Researcher: The binder covers a surface of strands and loops on an RNA-binding S4 domain-containing protein from Hyphomicrobiales. It is an antibody Fv, numbered sequentially along each chain.

The target sequence is: MPGTPPPPAGAEPARQRLDKWLWFTRVVKTRSLAARLVTEGHVRVNSVRVETASKAVKPGDVVTVALERHVRVLKVLAGGERRGPAPEAQTLYEDLAPRPSPSAGADAESDADEADG

The starting design is: VH: QVQLQQSGSELVRPGASVKLSCKASGYTFTSQWMHWVKQRPGQGLEWIGTIFPGDGSTYYDEKFKNKATLTVDTSSSTAFMQLSSLTSEDSAVYFCTRELIYGRKFYGFAYWGQGTLVTVSA VL: QAVVTQESALTTSPGETVTLTCRSSTGAITKSNSVNWVQEKPDHFFTGLIGDMNNRVPGVPARFSGSLIGHKAALTITGAQTEDESVYFCALIDDKDRVFGGGTKLTVL

Modelled complex:
Amino acid sequence: MPGTPPPPAGAEPARQRLDKWLWFTRVVKTRSLAARLVTEGHVRVNSVRVETASKAVKPGDVVTVALERHVRVLKVLAGGERRGPAPEAQTLYEDLAPRPSPSAGADAESDADEADG
Amino acid sequence: QVQLQQSGSELVRPGASVKLSCKASGYTFTSQWMHWVKQRPGQGLEWIGTIFPGDGSTYYDEKFKNKATLTVDTSSSTAFMQLSSLTSEDSAVYFCTRELIYGRKFYGFAYWGQGTLVTVSA
Amino acid sequence: QAVVTQESALTTSPGETVTLTCRSSTGAITKSNSVNWVQEKPDHFFTGLIGDMNNRVPGVPARFSGSLIGHKAALTITGAQTEDESVYFCALIDDKDRVFGGGTKLTVL
Repeated sequence: MPGTPPPPAGAEPARQRLDKWLWFTRVVKTRSLAARLVTEGHVRVNSVRVETASKAVKPGDVVTVALERHVRVLKVLAGGERRGPAPEAQTLYEDLAPRPSPSAGADAESDADEADG
Repeated sequence: QVQLQQSGSELVRPGASVKLSCKASGYTFTSQWMHWVKQRPGQGLEWIGTIFPGDGSTYYDEKFKNKATLTVDTSSSTAFMQLSSLTSEDSAVYFCTRELIYGRKFYGFAYWGQGTLVTVSA
Repeated sequence: QAVVTQESALTTSPGETVTLTCRSSTGAITKSNSVNWVQEKPDHFFTGLIGDMNNRVPGVPARFSGSLIGHKAALTITGAQTEDESVYFCALIDDKDRVFGGGTKLTVL
């Protein structure tokens, strides 16, 4: 069972802080790295650069993340309630620029620009 | 060696439609935004819209959302813009331009096609 | 939608430093805005120079730099060369659209 219940049907679209969303989706390994990506200007929402880590995203937004070796382009499907396992994280977004991954359904965090990068 | 090769000049009648093409090479077509820009003589540049070739998501300037339609064919690495209901105001040179997103940075409109002249003449 | 204003023309000489500016009608340009700079040479030959205020496109000569000066975006050419004679456009990215300035014709004499 998922650890986080889905929002009620018919509710207003949930808004979620961009830094939490990037962390919950496993784009990055830690929330502080997510915040740093945003504040350093590596993230766009709907083609507009965002430098405020608390900026809200909502379903339908398109998030572009410029990483060291990759570009992630994700359509927001939902906000998350926690950083769950990869299958749960993948329910939060549609990957608009999927890359051939090396045979494993690898965690998106393995491609993220983390602290050593 | 990024190249954006645009289709040739078009001479068209008012009321017709035209479909312009922009064939991309030298990079992964599905991983970067493609933009379209209009330039009329003596008028600066006008941004028309953008498309993400990976999924076909589009955003348009309000003035163009009922004029231009952006599409892609990923198998041929080609972006298209269809202009409909042409008038003399649509006579212009139209450019495709590709964003560059690399090394954690956004470089904006880094690479440009050579332009396609569209002339709308009765 | 913002109106983006640039100097219509500037003249410089080889070896001089020249600064082109880009201003928004709706308020100050800040470090939170994305500003792109492009160069147009004769017969519609466009190349990108700068993205996101100050990210120089790979291969663009180091004499080109982008910055924020006061409330305006700026393109500075340090040690202008005769081949820098061109029209330069800025593009300001706002919440909805990309808006180009009217372009600055730079003459290098």

How do they meet?

Modeller: Heavy Phe52, Ile101 and Phe106 cover largely nonpolar ground, including target Ala66, Val71, Val73 and Leu96. Salt bridges join heavy Glu99 to target Arg44, heavy Arg104 to target Glu68, and light Asp52 to target Arg49. All structures and effects here are computed, with none measured by experiment. Each trial is compared with the reference, the best design so far.

Researcher: What does heavy S31K do, in CDR-H1?

Modeller: Predicted binding is essentially unchanged. The serine only grazes target Val71, whereas lysine lies against target Ala97 and hydrogen-bonds to the backbone of Pro98. Heavy Arg104 loses its salt bridge to target Glu68, which may cancel the gain. Serine stays.

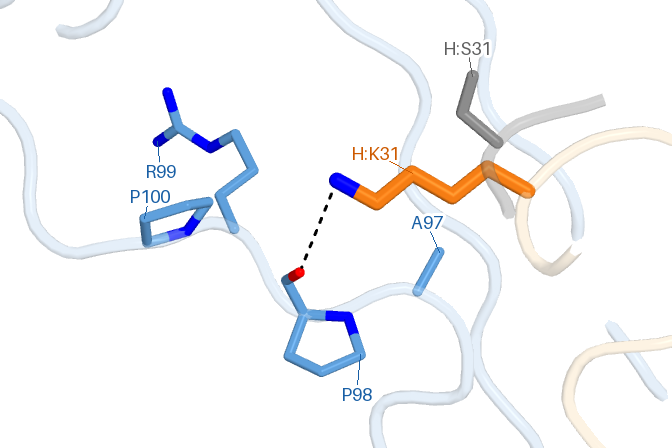
Heavy S31K beside target Ala97 and Pro98, with the old side chain gray, the new one orange and target residues blue. The close-ups each come from a single predicted structure, whose polar contacts are dashed; some don't hold up in repeat predictions, and the text doesn't count them.

Researcher: And light D52E, in CDR-L2?

Modeller: Predicted affinity stays about level, so aspartate remains. The longer glutamate keeps the pairing with target Arg49 and also reaches target Arg44, but the bridge from heavy Arg104 to target Glu68 again disappears. Either acid seems to suit this basic patch.

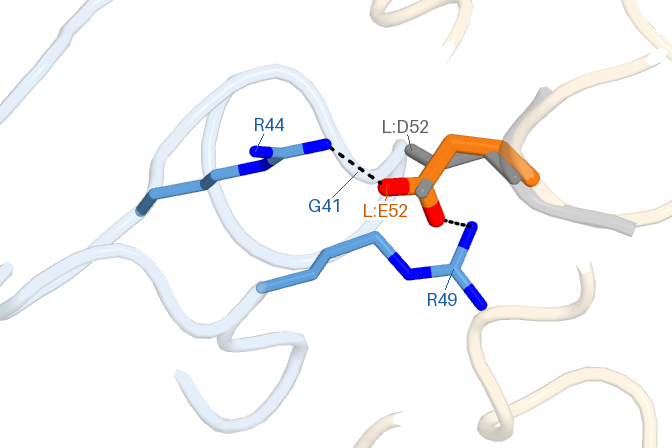
Light D52E with target Arg44 and Arg49.

Researcher: How about light D94M, in CDR-L3?

Modeller: The calculation has no real preference, and the mutation is left out. Aspartate just brushes target Val48, and methionine finds no lasting partner, so its nonpolar side chain apparently has nothing to cover. Light Asn33 also loses its backbone hydrogen bond to target Arg49.

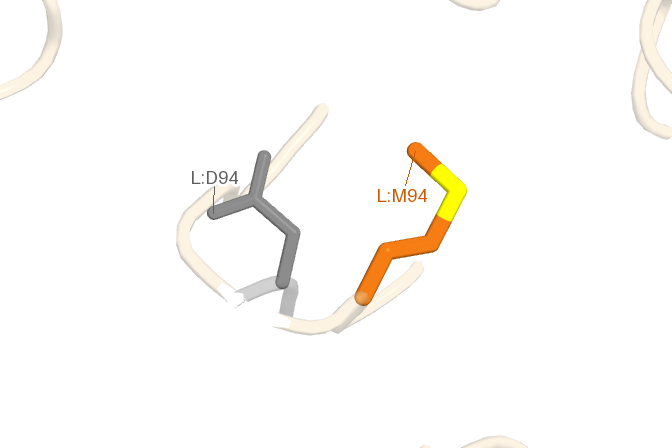
Light D94M, with no target residue near enough to be drawn.

Researcher: What happens next door, with light I93L?

Modeller: Predicted affinity is higher, and this becomes the reference. Isoleucine hardly meets target Ser47 and leucine has no steady contact, so the benefit looks indirect. Light Ser32 gains a hydrogen bond to target Glu51, and light Asp52 a salt bridge to target Arg44. Moving the side chain's branch point may let neighboring loops settle differently.

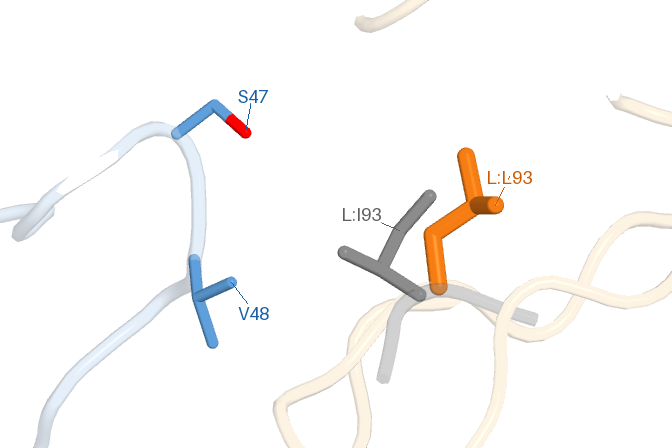
Light I93L near target Ser47 and Val48.

Researcher: What about light R98W, in the same loop?

Modeller: It is strongly disfavored by the calculation, and arginine stays. Arginine hydrogen-bonds to target Ser47, while the tryptophan variant has no reliable predicted placement. A rigid ring may be a poor substitute for a flexible donor, though the structure is too uncertain to say.

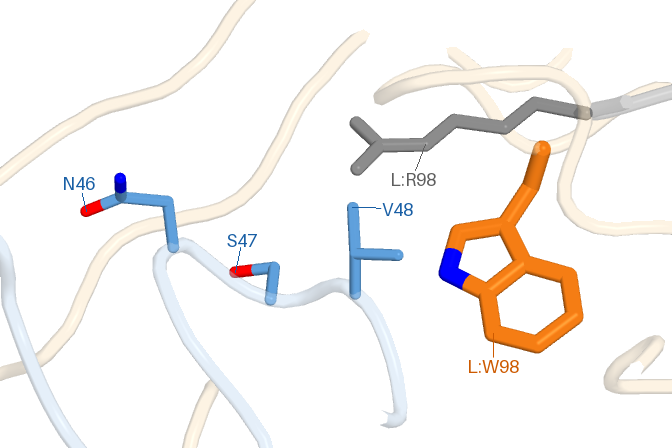
Light R98W with target Asn46, Ser47 and Val48.

Researcher: How does heavy F52W fare, in CDR-H2?

Modeller: Predicted binding is reduced, so phenylalanine is retained. Both rings rest on target Val73 and Leu96. Tryptophan even adds contact with target Ala97 and a hydrogen bond to the Leu96 backbone. The contacts don't explain the loss.

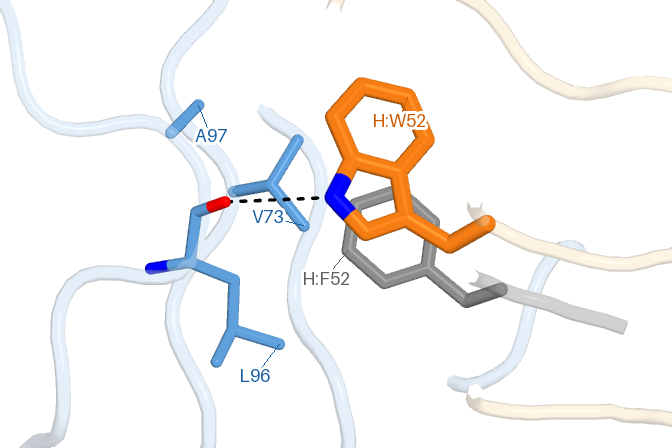
Heavy F52W against target Val73, Leu96 and Ala97.

Researcher: And heavy S57L, further along that loop?

Modeller: It is expected to hurt badly and is dropped. Serine sits at the fringe of target Val62, and with leucine the complex cannot be placed with confidence. There may be too little room for a larger side chain, but that is an inference.

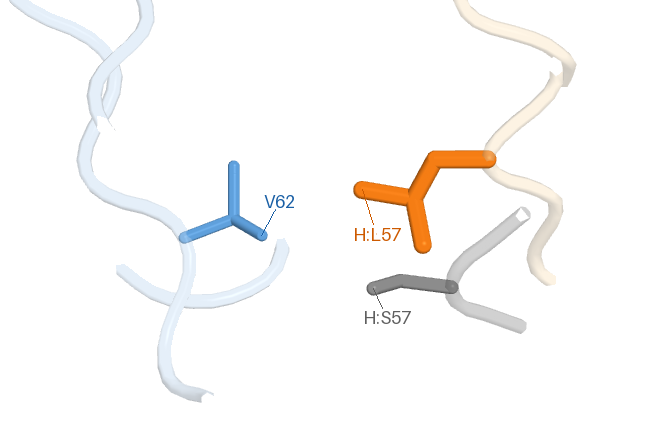
Heavy S57L beside target Val62.

Researcher: What comes of heavy W33Y, in CDR-H1?

Modeller: Predicted affinity is lower, and tryptophan is kept. It lies against target Ser47 and Val62 and hydrogen-bonds to Thr64. Tyrosine's smaller ring and differently placed donor may not reproduce that fit, although its binding arrangement remains uncertain.

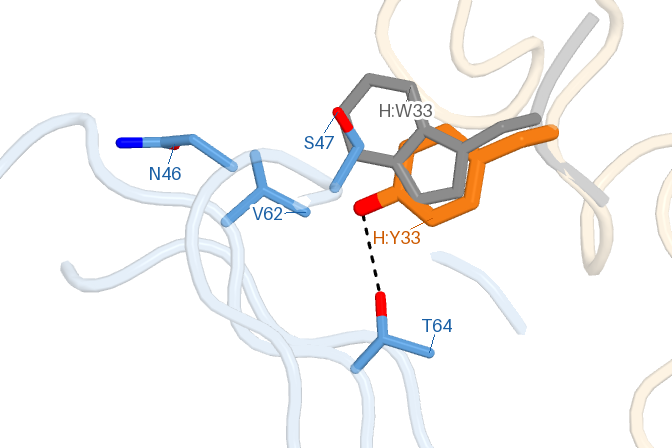
Heavy W33Y with target Asn46, Ser47, Val62 and Thr64.

Researcher: What does heavy G108N do, in CDR-H3?

Modeller: Predicted binding is greatly improved, and the mutation joins light I93L in the reference. Glycine has no stable contact, while asparagine hydrogen-bonds to the backbone of target Ser47, a natural partner for an amide that probably helps anchor the loop.

Other contacts rearrange too. Heavy Phe52 reaches target Val62, light Ser32 packs against target Glu51, and heavy Arg104 trades a backbone bond with target Leu67 for a bond to the Ala66 backbone. Heavy Glu99 loses its bridge to target Arg44, and heavy Ile101 leaves target Ala66.

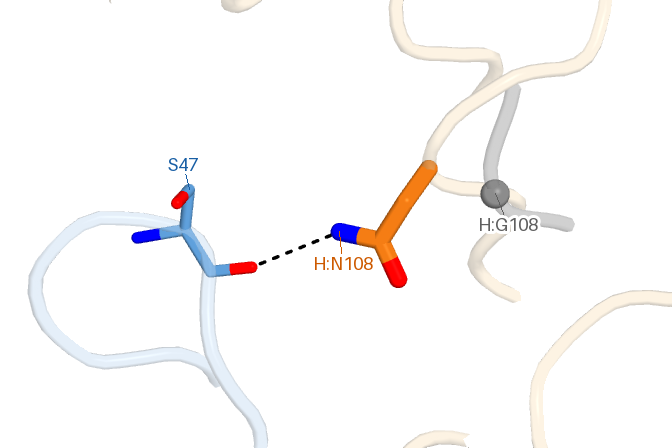
Heavy G108N at target Ser47, with the old binder laid onto the new pose.

Researcher: How does heavy S31K behave on this reference?

Modeller: Predicted binding is again about unchanged, and serine remains. Here it skims target Val73, while lysine rests on target Ala97. That peripheral contact seems to be worth little in either background.

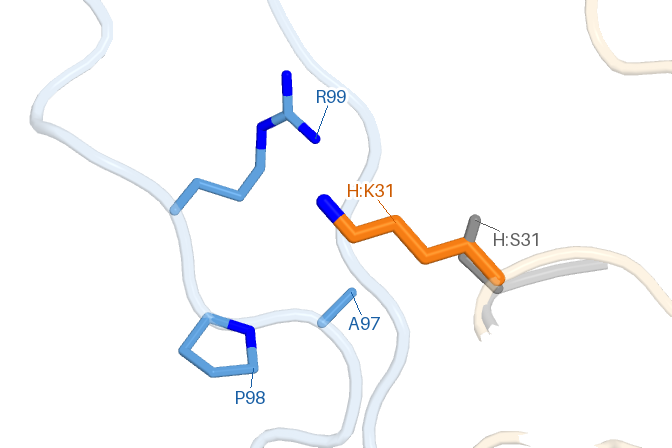
Heavy S31K near target Ala97, Pro98 and Arg99.

Researcher: And light R98W in this background?

Modeller: The calculation disfavors it, so arginine stays. Arginine now hydrogen-bonds to target Ser47 and the Asn46 backbone, whereas tryptophan holds no steady contact. The binder shifts, separating heavy Trp33 from target Val62, heavy Phe52 from target Leu96, and breaking the bond from heavy Tyr59 to target Asn46. Some CDR-H3 contacts return, but apparently cannot compensate. The arginine seems to help set the binder's position.

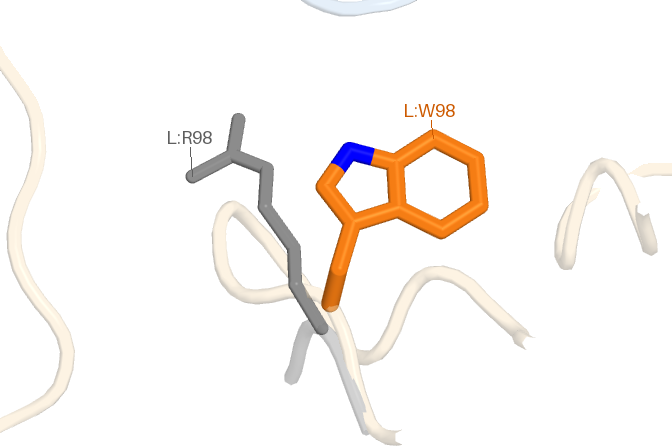
Light R98W with the old binder laid onto the new pose and no target residue close enough to draw.

Researcher: What about heavy W33T?

Modeller: Predicted affinity is much lower, and the reference stands. Tryptophan spans target Asn46, Ser47 and Val62, but threonine keeps hold of none of them. The binder moves, with heavy Tyr59 leaving target Asn46 and heavy Phe52 leaving target Leu96. Together with the tyrosine result, this suggests that the site needs tryptophan's broad ring.

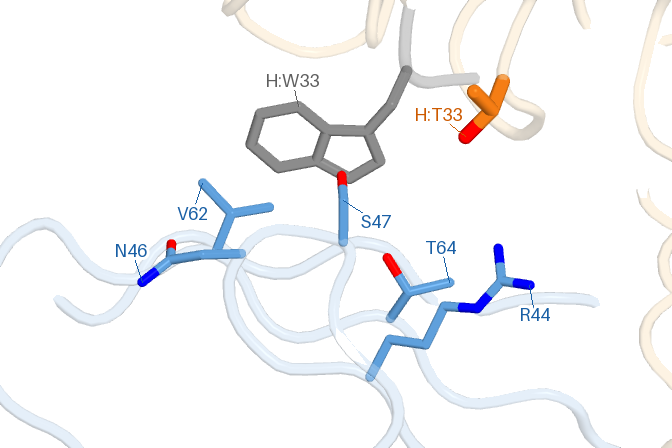
Heavy W33T with target Asn46, Ser47 and Val62.

Researcher: How does heavy F52T compare?

Modeller: It is expected to hurt considerably and is not adopted. Phenylalanine covers target Val62, Val73 and Leu96, while threonine scarcely reaches Leu96. Some CDR-H3 contacts reappear, but others go, as does the bridge from light Asp52 to target Arg44. Since tryptophan is also disfavored, this nonpolar patch seems to want a ring of phenylalanine's size.

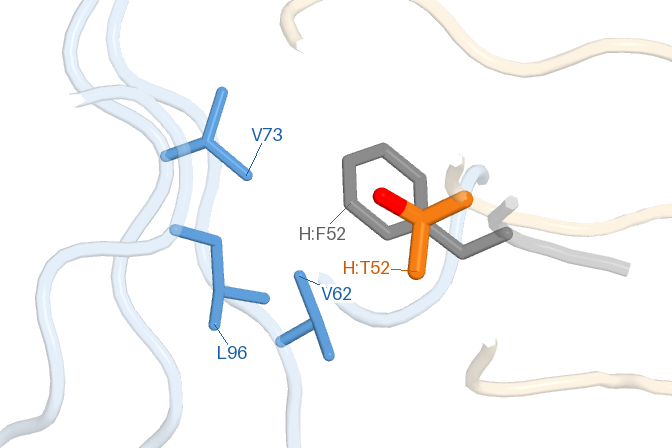
Heavy F52T facing target Val62, Val73 and Leu96.

Researcher: What happens with heavy R104Y, in CDR-H3?

Modeller: Predicted binding is sharply reduced, so arginine is kept. Both residues lie along target His42, Leu67 and Glu68, and tyrosine adds contact with target Leu37 and a backbone bond with Leu67. But it gives up the salt bridge to target Glu68 and the hydrogen bond to the Ala66 backbone. Heavy Trp33 and Phe52 also lose target Val62. Extra packing apparently cannot replace those interactions.

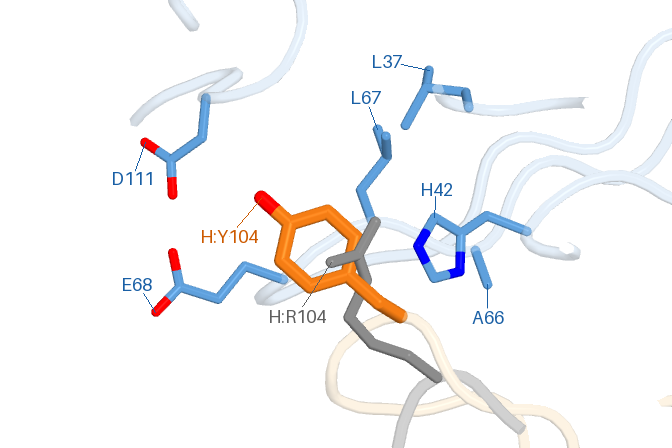
Heavy R104Y among target Leu37, His42, Ala66, Leu67 and Glu68.

Researcher: And heavy R104K?

Modeller: Predicted affinity is lower, though by less than with tyrosine, and arginine stays. Lysine preserves the packing and the bridge to target Glu68, and also pairs with target Asp116. Like tyrosine, it lacks the bond to the target Ala66 backbone. Charge therefore seems to supply only part of what is needed, with arginine's branched hydrogen-bonding tip providing the rest.

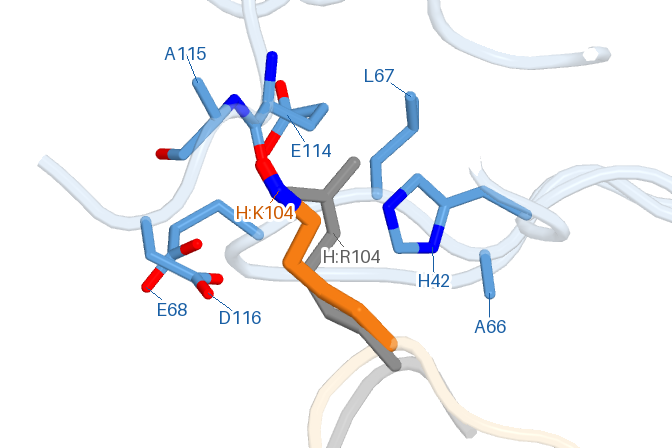
Heavy R104K with target His42, Ala66, Leu67, Glu68 and Asp116.

Researcher: What does heavy E99D do, at the base of that loop?

Modeller: It is favored by the calculation and enters the reference. Glutamate has no steady contact by now, and aspartate only brushes target Arg44 and Ser47. The binder shifts, bringing heavy Ile101 onto target Arg44 and heavy Phe106 onto target Val43 and Arg49. Light Ser32 comes off target Glu51, and light Asp52 loses its bridge to target Arg44. The shorter acid may let CDR-H3 pack more closely.

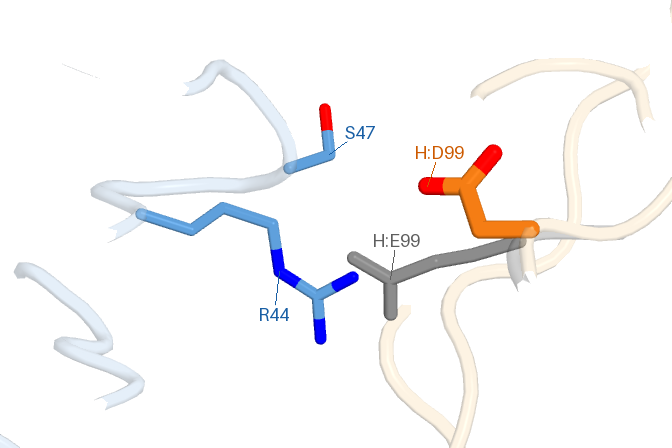
Heavy E99D near target Arg44 and Ser47, with the old binder laid onto the new pose.

Researcher: How about light D94T?

Modeller: Predicted binding is reduced, and aspartate remains. It grazes target Val48, and threonine does little more at Val48 and Glu51. However, the binder shifts again: the light Ser32 and Asp52 contacts return, while the newly gained packing of heavy Ile101 and Phe106 disappears. That reversal suggests the heavy-chain packing is the more valuable side of the trade.

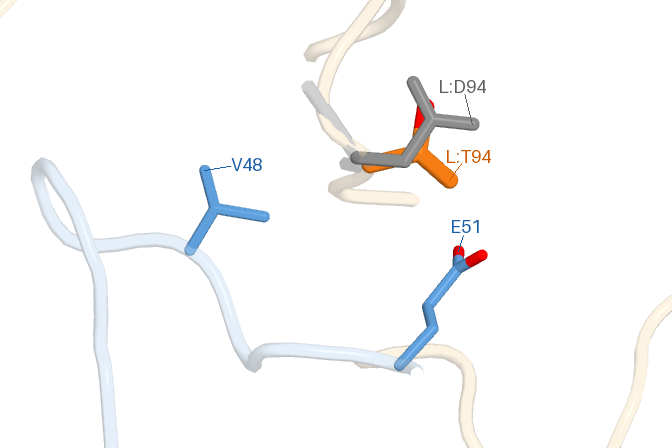
Light D94T near target Val48 and Glu51.

Researcher: Which design comes out best overall?

Modeller: The one carrying heavy E99D/G108N and light I93L. Its predicted affinity is far higher than the starting design's, and its modelled interface is confident.

Its sequence is: VH: QVQLQQSGSELVRPGASVKLSCKASGYTFTSQWMHWVKQRPGQGLEWIGTIFPGDGSTYYDEKFKNKATLTVDTSSSTAFMQLSSLTSEDSAVYFCTRDLIYGRKFYNFAYWGQGTLVTVSA VL: QAVVTQESALTTSPGETVTLTCRSSTGAITKSNSVNWVQEKPDHFFTGLIGDMNNRVPGVPARFSGSLIGHKAALTITGAQTEDESVYFCALLDDKDRVFGGGTKLTVL

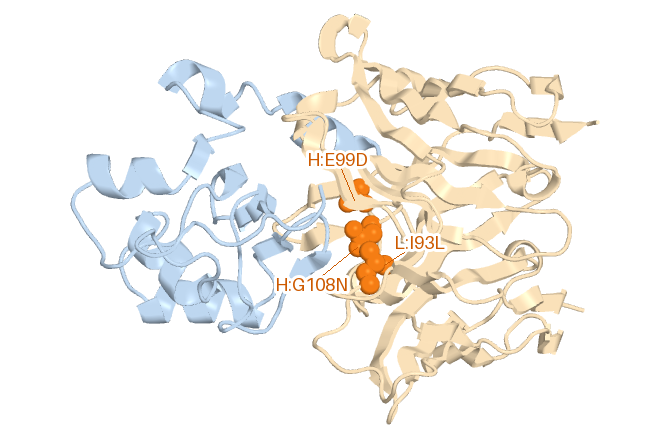
The final complex, with the target pale blue, the binder pale orange and side chains that differ from the start as orange spheres.

Researcher: So what does this target want from a binder?

Modeller: The predictions favor well-fitted aromatic rings: heavy Trp33 over target Asn46, Ser47 and Val62, and heavy Phe52 over target Val62, Val73 and Leu96. Heavy Phe106 and Ile101 pack around target Arg44, though neither is varied here.

For polar partners, they favor heavy Arg104 at target Glu68 and the Ala66 backbone, heavy Asn108 at the target Ser47 backbone, light Arg98 at the target Asn46 backbone, and an acid at light 52 facing target Arg49. Heavy Asp99 and light Leu93, which packs against target Val48 in the final model, seem to help mainly by positioning their neighbors.

They argue against resizing the rings at heavy 33 and 52, replacing heavy Arg104 or light Arg98, putting leucine at heavy 57, and using threonine at light 94. Added contacts alone are a poor guide, because a mutation is favored only when the whole interface benefits.